Fitting an antibody to ribonuclease VapC

An arginine on a loop of VapC, a bacterial ribonuclease, stood at the centre of this binding site. In the starting model, an antibody Fv surrounded it with aromatic rings and acidic side chains from both its heavy (VH) and light (VL) domains. The structures and binding effects described here, however plausible, were all computed rather than measured.

Target: MIVLDTHAWVWWATSSPRLSKNAAKAIHAARGVYVSAISCWEVAMLVAKGRLIFDRDVERWLELALKLPGIELVPLSLRIAVRSASLEEGFLGDPADCIIVATALEYGWVIVSKDQRIRSYPHVRAIW

Starting antibody: VH: QITLKESGPTLVKPTQTLTLTCSFSGFSVSDKRVIAGWIRQPPGKALEWLALIVGNDYKYHTTSLKTRLTISKDTSKNQVVLTMTNMDPVDTATYYCARGLYDYSLSERGMDIWGQGTTVTVSS VL: ELVLTQPPSVSAAPGQKVTISCSGSSSSLDLLGVSWYQQLPGTAPKLLIYDDSKRPSGIPDRFSGSKSGTSATLGITGLQTGDEADYYCGTFDDKSEQWVFGGGTELTVL

Predicted structure:
Amino acid sequence: MIVLDTHAWVWWATSSPRLSKNAAKAIHAARGVYVSAISCWEVAMLVAKGRLIFDRDVERWLELALKLPGIELVPLSLRIAVRSASLEEGFLGDPADCIIVATALEYGWVIVSKDQRIRSYPHVRAIW
Amino acid sequence: QITLKESGPTLVKPTQTLTLTCSFSGFSVSDKRVIAGWIRQPPGKALEWLALIVGNDYKYHTTSLKTRLTISKDTSKNQVVLTMTNMDPVDTATYYCARGLYDYSLSERGMDIWGQGTTVTVSS
Amino acid sequence: ELVLTQPPSVSAAPGQKVTISCSGSSSSLDLLGVSWYQQLPGTAPKLLIYDDSKRPSGIPDRFSGSKSGTSATLGITGLQTGDEADYYCGTFDDKSEQWVFGGGTELTVL
């Protein structure tokens, strides 16, 4: 079981060469691939700020990206929300990163992420 | 074949407002993937980014000058316009416009086309 | 706010190899695409490298780029006197929502 951070999800959904070969292998091999609801918000914000551009409406794009084989959406639960605010050892990520890390910790999942702050956080397992 | 050209006054007095225009040839400023920016360079100094406007007209400004800067598109003229208020002698610089392209992969393609620059002197 | 730090100057003889570093003040640089610009005396900057290592059409392969962690590097091999210029790294920092240039590096070819 794995959870993708927002960059990894966008790169997977767009078949981007920026997704590492090791990350792609992990996504192909996983029995379940999860995406946090906070990643939907991050994608929508990047589109609203003109930093990410699609050939269709962002809501339509998100619907299609969530329908990719093996992808499942994880809601922001009360337990994940609270856990994201109390991550041990002073995790330095932004709020969306904190939610993704808390999601992985809550379920014991591995995170697929290029982000060095996630990869160097000792309490979570990461693949890149 | 794709070019940018800056135009505007070369001499302004302190406290005046500077308006610079960047004219685009060979591509449309209204293309959603296009970003346009303004960069200045004081004599003998480093490049300093000023402002950026993206395909959906979202705007970014350097924090130190944000209250003095306005960037906009005029799609009917295929132009980008920079306005800078309250000019001071320290604002003497060469002003460049530049464009870049975004793609779907969150990848920065950089500023791939630059104008030749226009030198603006601020002097009483 | 992300700061990009470059050495103020580098020098090497014709035919030699030189590298120019661009160090980010934040680990977020690893996620960002770094571009490199050449500015010959009296001219506008010209894009040499984008997305860390890609060359636009018309840039010779003796110019190369790489990035590891918080540091990006421009490599120039087979130095020519025409390579004397200022070199800048740049990126857009999504967190501070600002474009950032390095302070520039003056290359002298002896």
């Amino acid at each position: 079981m794995i959870v993708l951070d927002t960059h990894a999800w966008v790169w997977w959904a767009t078949s981007s060469p920026r997704l590492s070969k090791n990350a792609a292998k992990a996504i192909h091999a996983a029995r379940g691939v999860y995406v946090s609801a906070i990643s939907c918000w991050e994608v929508a914000m990047l589109v609203a700020k003109g930093r990410l551009i699609f050939d269709r409406d962002v809501e339509r794009w998100l619907e299609l990206a969530l329908k990719l084989p093996g992808i499942e959406l994880v809601p922001l639960s009360l337990r994940i929300a609270v856990r994201s605010a109390s991550l041990e050892e002073g995790f330095l990520g932004d709020p969306a990163d904190c939610i993704i890390v808390a999601t992985a910790l809550e379920y014991g999942w591995v995170i697929v992420s290029k982000d060095q702050r996630i990869r160097s956080y000792p309490h979570v397992r990461a693949i890149w | 074949q794709i070019t940018l050209k800056e135009s505007g006054p070369t001499l302004v007095k302190p406290t005046q407002t500077l308006t610079l225009t960047c004219s685009f040839s060979g591509f449309s400023v209204s293309d959603k993937r296009v970003i346009a920016g303004w960069i200045r360079q004081p004599p003998g100094k480093a490049l300093e980014w000023l402002a950026l406007i993206v395909g959906n007209d979202y705007k970014y400004h350097t924090t130190s000058l944000k209250t003095r800067l306005t960037i906009s598109k005029d799609t009917s003229k295929n132009q980008v316009v920079l306005t800078m208020t309250n000019m001071d002698p320290v604002d003497t610089a060469t002003y460049y416009c530049a464009r870049g392209l975004y793609d779907y992969s969150l990848s920065e393609r950089g500023m791939d086309i630059w104008g030749q620059g226009t030198t603006v002197t601020v002097s009483s | 706010e992300l700061v990009l730090t470059q050495p103020p100057s580098v020098s090497a003889a014709p035919g030699q190899k030189v590298t120019i570093s661009c160090s980010g003040s934040s680990s977020s640089l690893d996620l960002l695409g770094v571009s490199w610009y050449q500015q010959l005396p009296g001219t506008a900057p010209k894009l040499l490298i984008y997305d860390d290592s890609k060359r636009p059409s018309g840039i010779p392969d003796r110019f190369s780029g790489s990035k590891s962690g918080t540091s990006a590097t421009l490599g120039i091999t087979g130095l020519q006197t025409g390579d004397e210029a200022d070199y800048y790294c740049g990126t857009f920092d999504d967190k501070s929502e600002q474009w950032v240039f390095g302070g520039g590096t003056e290359l002298t070819v002896l």

Antibody residues carry a VH or VL label and are numbered sequentially along each chain; unlabelled residues belong to the target. The arginine, R51, formed salt bridges with VH E108 and VL D94.

The first design combined VH V54H in CDR-H2 with VH S107E in CDR-H3. The valine had rested against G50, while the serine only grazed R18. Predicted binding was weaker than at the start. The histidine added a hydrogen bond to the G50 backbone, and the glutamate found no steady partner. Either replacement could have caused the loss.

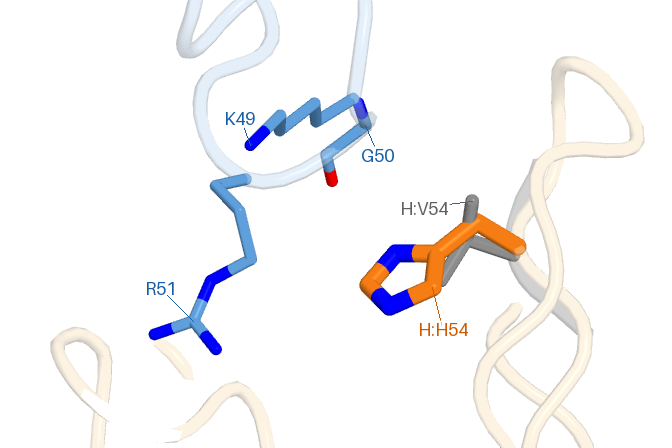
VH V54H beside target K49, G50 and R51, with the old side chain in gray, the new one in orange and the target residues in blue. Each close-up shows one of several predicted models, with close polar atoms joined by dashes; the description keeps to bonds found in a majority of the models.

Again from the starting antibody, VH K32V in CDR-H1 was paired with VH Y58R in CDR-H2. The lysine had scarcely reached I53, and the tyrosine had lain against K49. Predicted affinity fell sharply, and the antibody could not be placed reliably. An arginine beside K49 may have been repelled, though it was not tested alone.

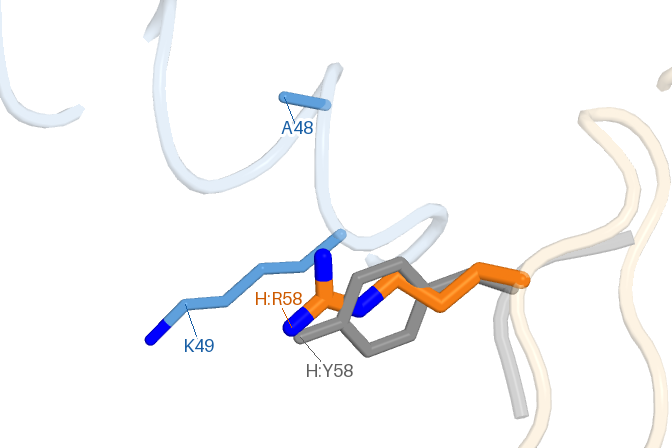
VH Y58R near target A48 and K49.

VL D30S replaced a CDR-L1 aspartate that had leaned on K114. The modelled interaction got stronger, making this the best design so far. The serine touched Q116 and hydrogen-bonded to its backbone, while VL L31 traded contact with K114 for H7 and VH S107 gained a hydrogen bond to R18. A small, neutral side chain may have let the loop settle more comfortably.

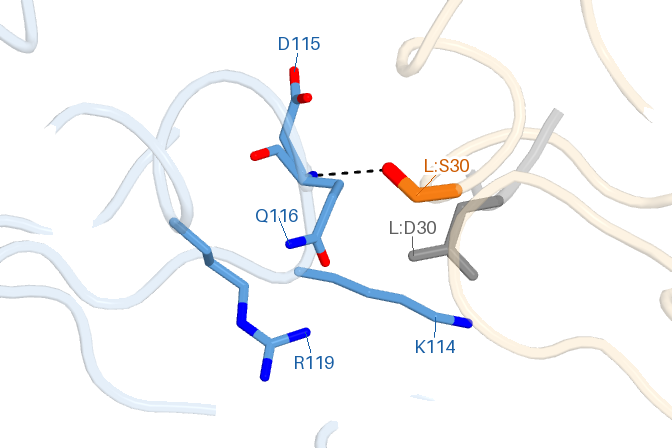
VL D30S with target K114, D115 and Q116.

With that serine carried forward, VH L106Y changed a CDR-H3 leucine nestled against H7, V10 and L52. Predicted binding was about the same, so the leucine stayed. The tyrosine kept those contacts and also reached L46, suggesting that this largely hydrophobic patch had room for a ring.

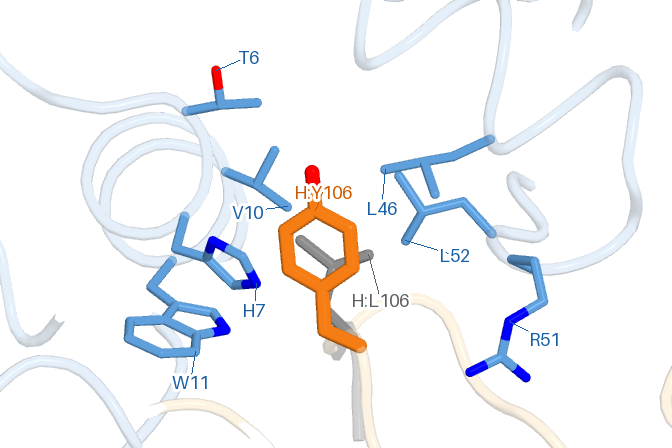
VH L106Y among target H7, V10, L46 and L52.

The next design joined VH N56F to VH S107K. The CDR-H2 asparagine had hydrogen-bonded to the backbone of V47 and A48, and the serine to R18. The pair was far inferior by the score and gave no dependable bound structure. Phenylalanine cannot make the asparagine's hydrogen bonds, and lysine would bring positive charge toward R18, so both were plausible culprits.

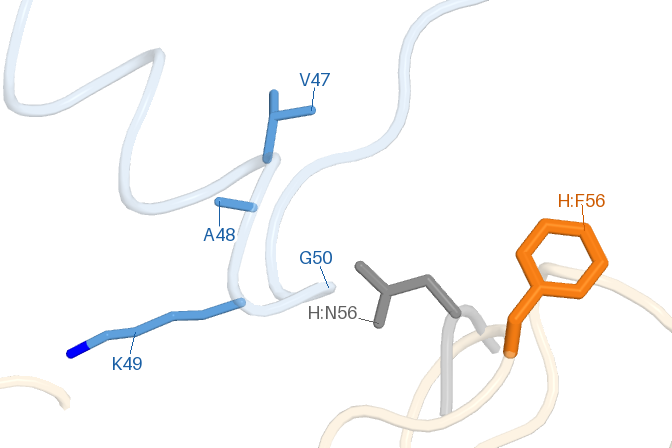
VH N56F, laid onto the earlier design's pose, beside target V47, A48 and K49.

VL L31Q put an amide in place of the CDR-L1 leucine that touched H7. Predicted affinity fell. Yet the glutamine hydrogen-bonded to D5, H7 and S113 and made contact with K114 and D115. Polar groups give up water on entering an interface, and the new bonds may not have repaid that cost.

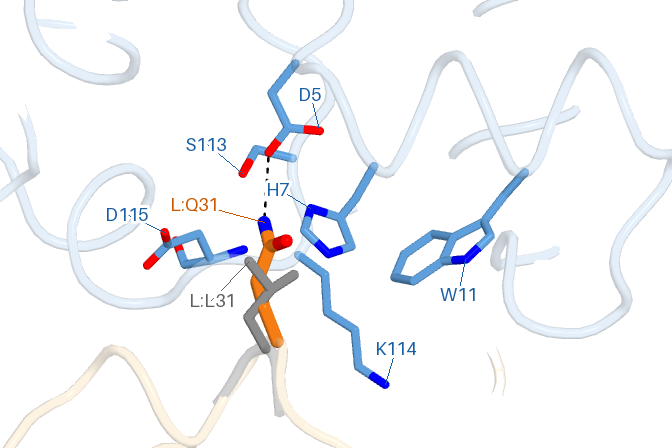
VL L31Q with target D5, H7, S113, K114 and D115.

VH Y102F and VL S30H were tried together. The CDR-H3 tyrosine had lain along R51, L52 and I53, hydrogen-bonding to the backbone of R51 and L52, and the serine had bonded to the Q116 backbone. The modelled interaction got weaker. The phenylalanine kept the packing without the hydrogen bonds, while the histidine bonded to the backbone of K114 and Q116, and VL L31 shifted from H7 to K114. The contacts did not reveal which replacement was responsible.

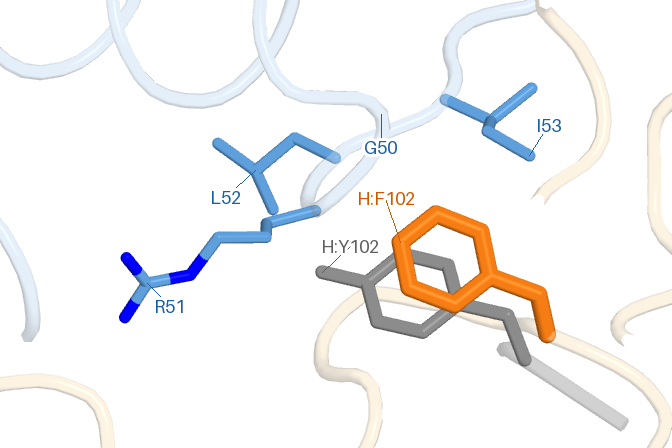
VH Y102F along target G50, R51, L52 and I53.

VH Y102L then replaced the same tyrosine, with its hold on R51 through I53, on its own. Predicted affinity rose, and this became the best design so far. The leucine sat against R51 and I53 without the backbone hydrogen bonds. Around R18, VL D51 gained packing and the like-charged VL K54 was no longer close, although VH S107 lost its hydrogen bond. A smaller hydrophobic side chain may have allowed a better fit across the neighbouring loops.

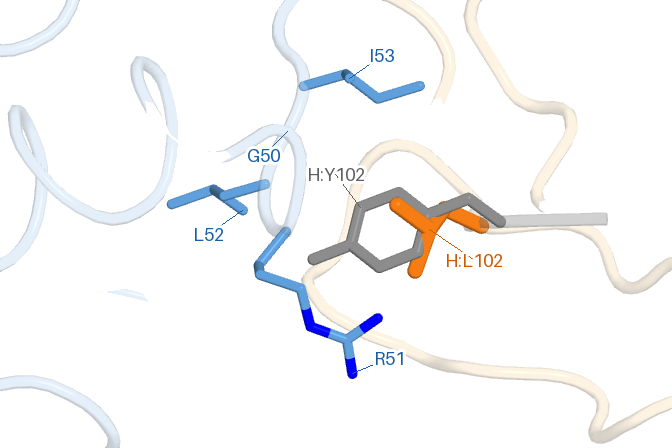
VH Y102L along target G50, R51, L52 and I53.

On the antibody now carrying VL S30 and VH L102, VH E108D shortened the CDR-H3 acid paired with R51. Predicted binding hardly changed, and the glutamate was retained. Aspartate made the same salt bridge, so charge seemed to matter more than reach.

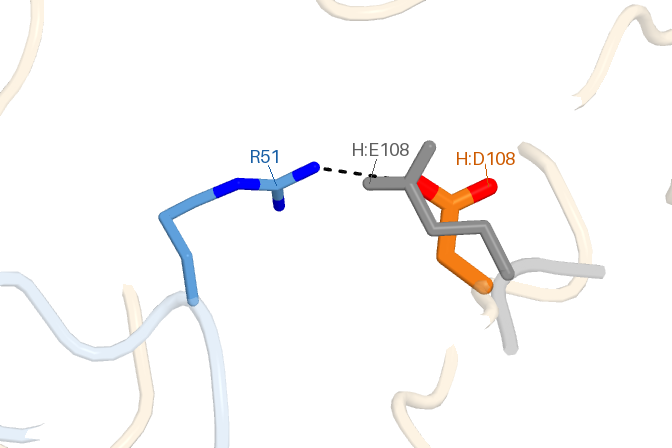
VH E108D beside target R51.

VH Y104L and VH L106A came next, both in CDR-H3. The tyrosine had covered I53 and F54, and the leucine had met H7, V10 and L52. This design was inferior by the score to the best design so far. Both new side chains only brushed the target, which pointed to lost hydrophobic packing, though the share of each was unknown.

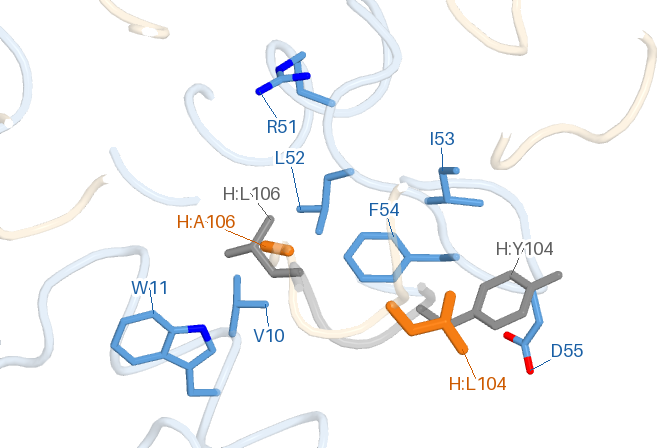
VH Y104L and VH L106A with target V10, L52, I53 and F54.

VL G33A added a methyl group to a CDR-L1 glycine at the fringe of R18. Predicted affinity held level, and the replacement was set aside. The alanine was just as marginal a contact, and VL D51 lost its packing against R18 at no evident cost.

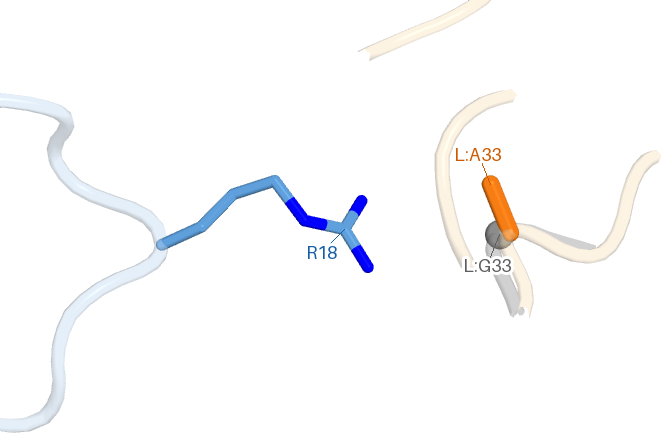
VL G33A near target R18.

VH N56S altered the asparagine that bonded to the backbone of V47 and A48. Weaker predicted binding followed. The serine merely skimmed A48, K49 and G50, and was probably too short to make those bonds. As a lone replacement, it gave direct support for the asparagine's value.

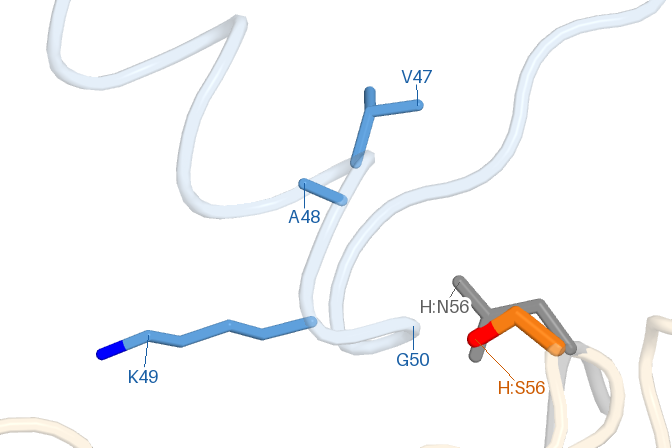
VH N56S beside target V47, A48, K49 and G50.

VH Y58F removed the hydroxyl from the ring lying against K49. The modelled interaction was essentially unchanged, and the tyrosine stayed. Phenylalanine made the same contact, suggesting that the ring did the work.

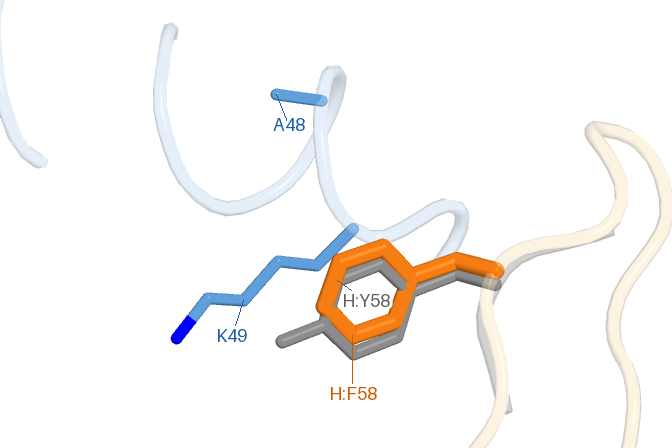
VH Y58F near target A48 and K49.

VH Y58W and VH Y60R changed that tyrosine on K49 along with a CDR-H2 neighbour, which had bonded to the K49 backbone and rested on R51. Predicted binding was much weaker, and no trustworthy arrangement of the complex emerged. Tryptophan may have been too bulky, or the arginine may have been repelled by K49 and R51.

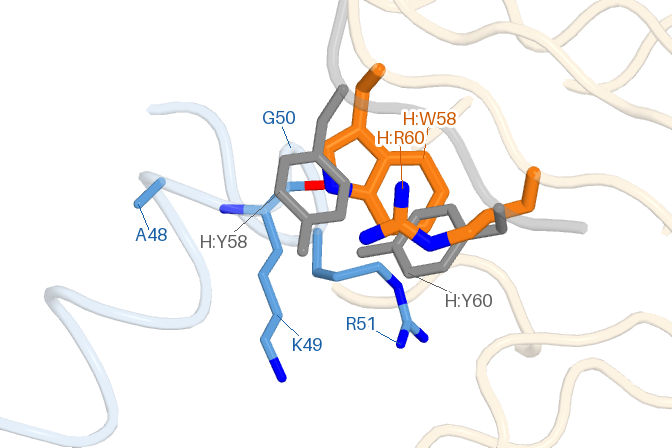
VH Y58W and VH Y60R with target A48, K49, G50 and R51.

Another design combined VH V54F, at the valine touching G50, with VL S30D, at the serine bonded to the Q116 backbone. Predicted affinity fell steeply. The phenylalanine contacted G50 and R51, the aspartate left Q116 for a salt bridge with K114, and VL L31 lost H7. Undoing the earlier serine gain probably contributed, and the large ring may have crowded the target loop.

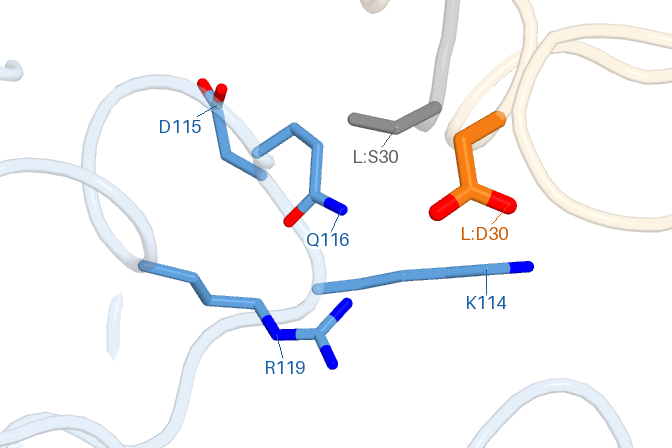
VL S30D with target K114, D115 and Q116.

VH L106Y and VL G33A were then combined, replacing the leucine against H7, V10 and L52 and the glycine near R18. The result was superior by the score, and both were kept. The tyrosine added packing against L46, a hydrogen bond to H7 and another from its backbone to W11. The alanine still hardly reached R18, while VH Y104 gained contact with D55 and VL L31 with D115. Neither replacement had helped alone, so they may have cooperated. However, the tyrosine's solo test predated VH Y102L, which could also have changed its fit.

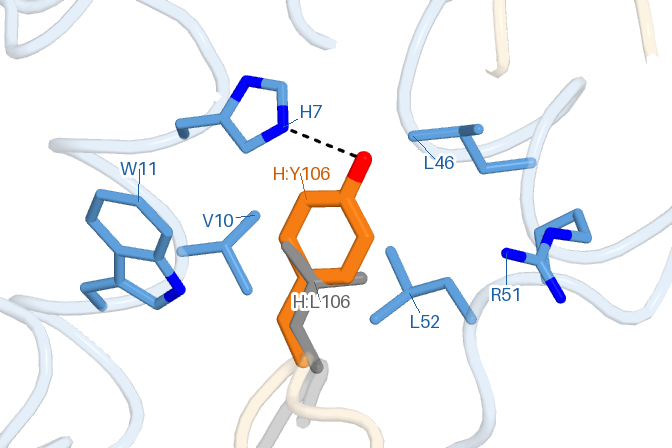
VH L106Y among target H7, V10, W11, L46 and L52.

That design was the best overall. It carried VL D30S, VL G33A, VH Y102L and VH L106Y, its interface was confidently modelled, and its predicted binding was far stronger than at the start.

Final antibody: VH: QITLKESGPTLVKPTQTLTLTCSFSGFSVSDKRVIAGWIRQPPGKALEWLALIVGNDYKYHTTSLKTRLTISKDTSKNQVVLTMTNMDPVDTATYYCARGLLDYSYSERGMDIWGQGTTVTVSS VL: ELVLTQPPSVSAAPGQKVTISCSGSSSSLSLLAVSWYQQLPGTAPKLLIYDDSKRPSGIPDRFSGSKSGTSATLGITGLQTGDEADYYCGTFDDKSEQWVFGGGTELTVL

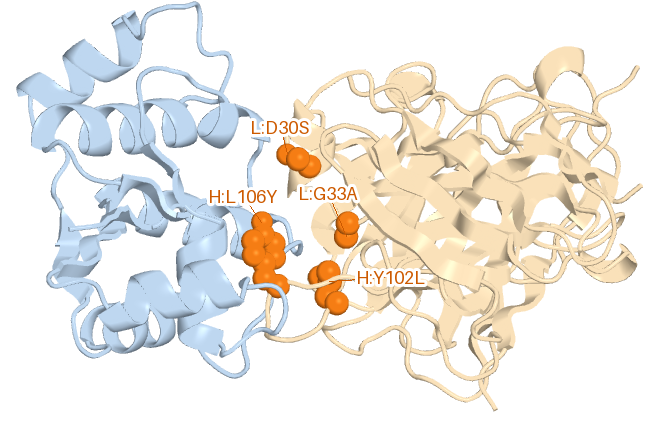
The whole final complex, with the target in pale blue, the antibody in pale orange and the side chains that differ from the start as orange spheres.

The predictions favored a binder that met the V47 to R51 stretch with acids, rings and backbone hydrogen bonds. VH E108 and VL D94 paired with R51, and VL E97 with K49. VH 56 preferred asparagine, VH 58 accepted tyrosine or phenylalanine, and VH 108 accepted either acid, while VH V54 and VH Y60 stayed in place. Along the hydrophobic surface, the favored set was leucine at VH 102 and tyrosines at VH 104 and VH 106, the last together with alanine at VL 33. Near Q116 and H7, serine at VL 30 and leucine at VL 31 did best.

The predictions argued against shortening VH N56 or swapping VL L31 for a polar amide. On the less certain evidence of paired replacements, they also discouraged adding bulk or positive charge to CDR-H2 and trimming VH 104 and VH 106. New hydrogen bonds and salt bridges appeared in several designs with weaker predicted binding, so an added polar contact was not enough reason to keep a replacement.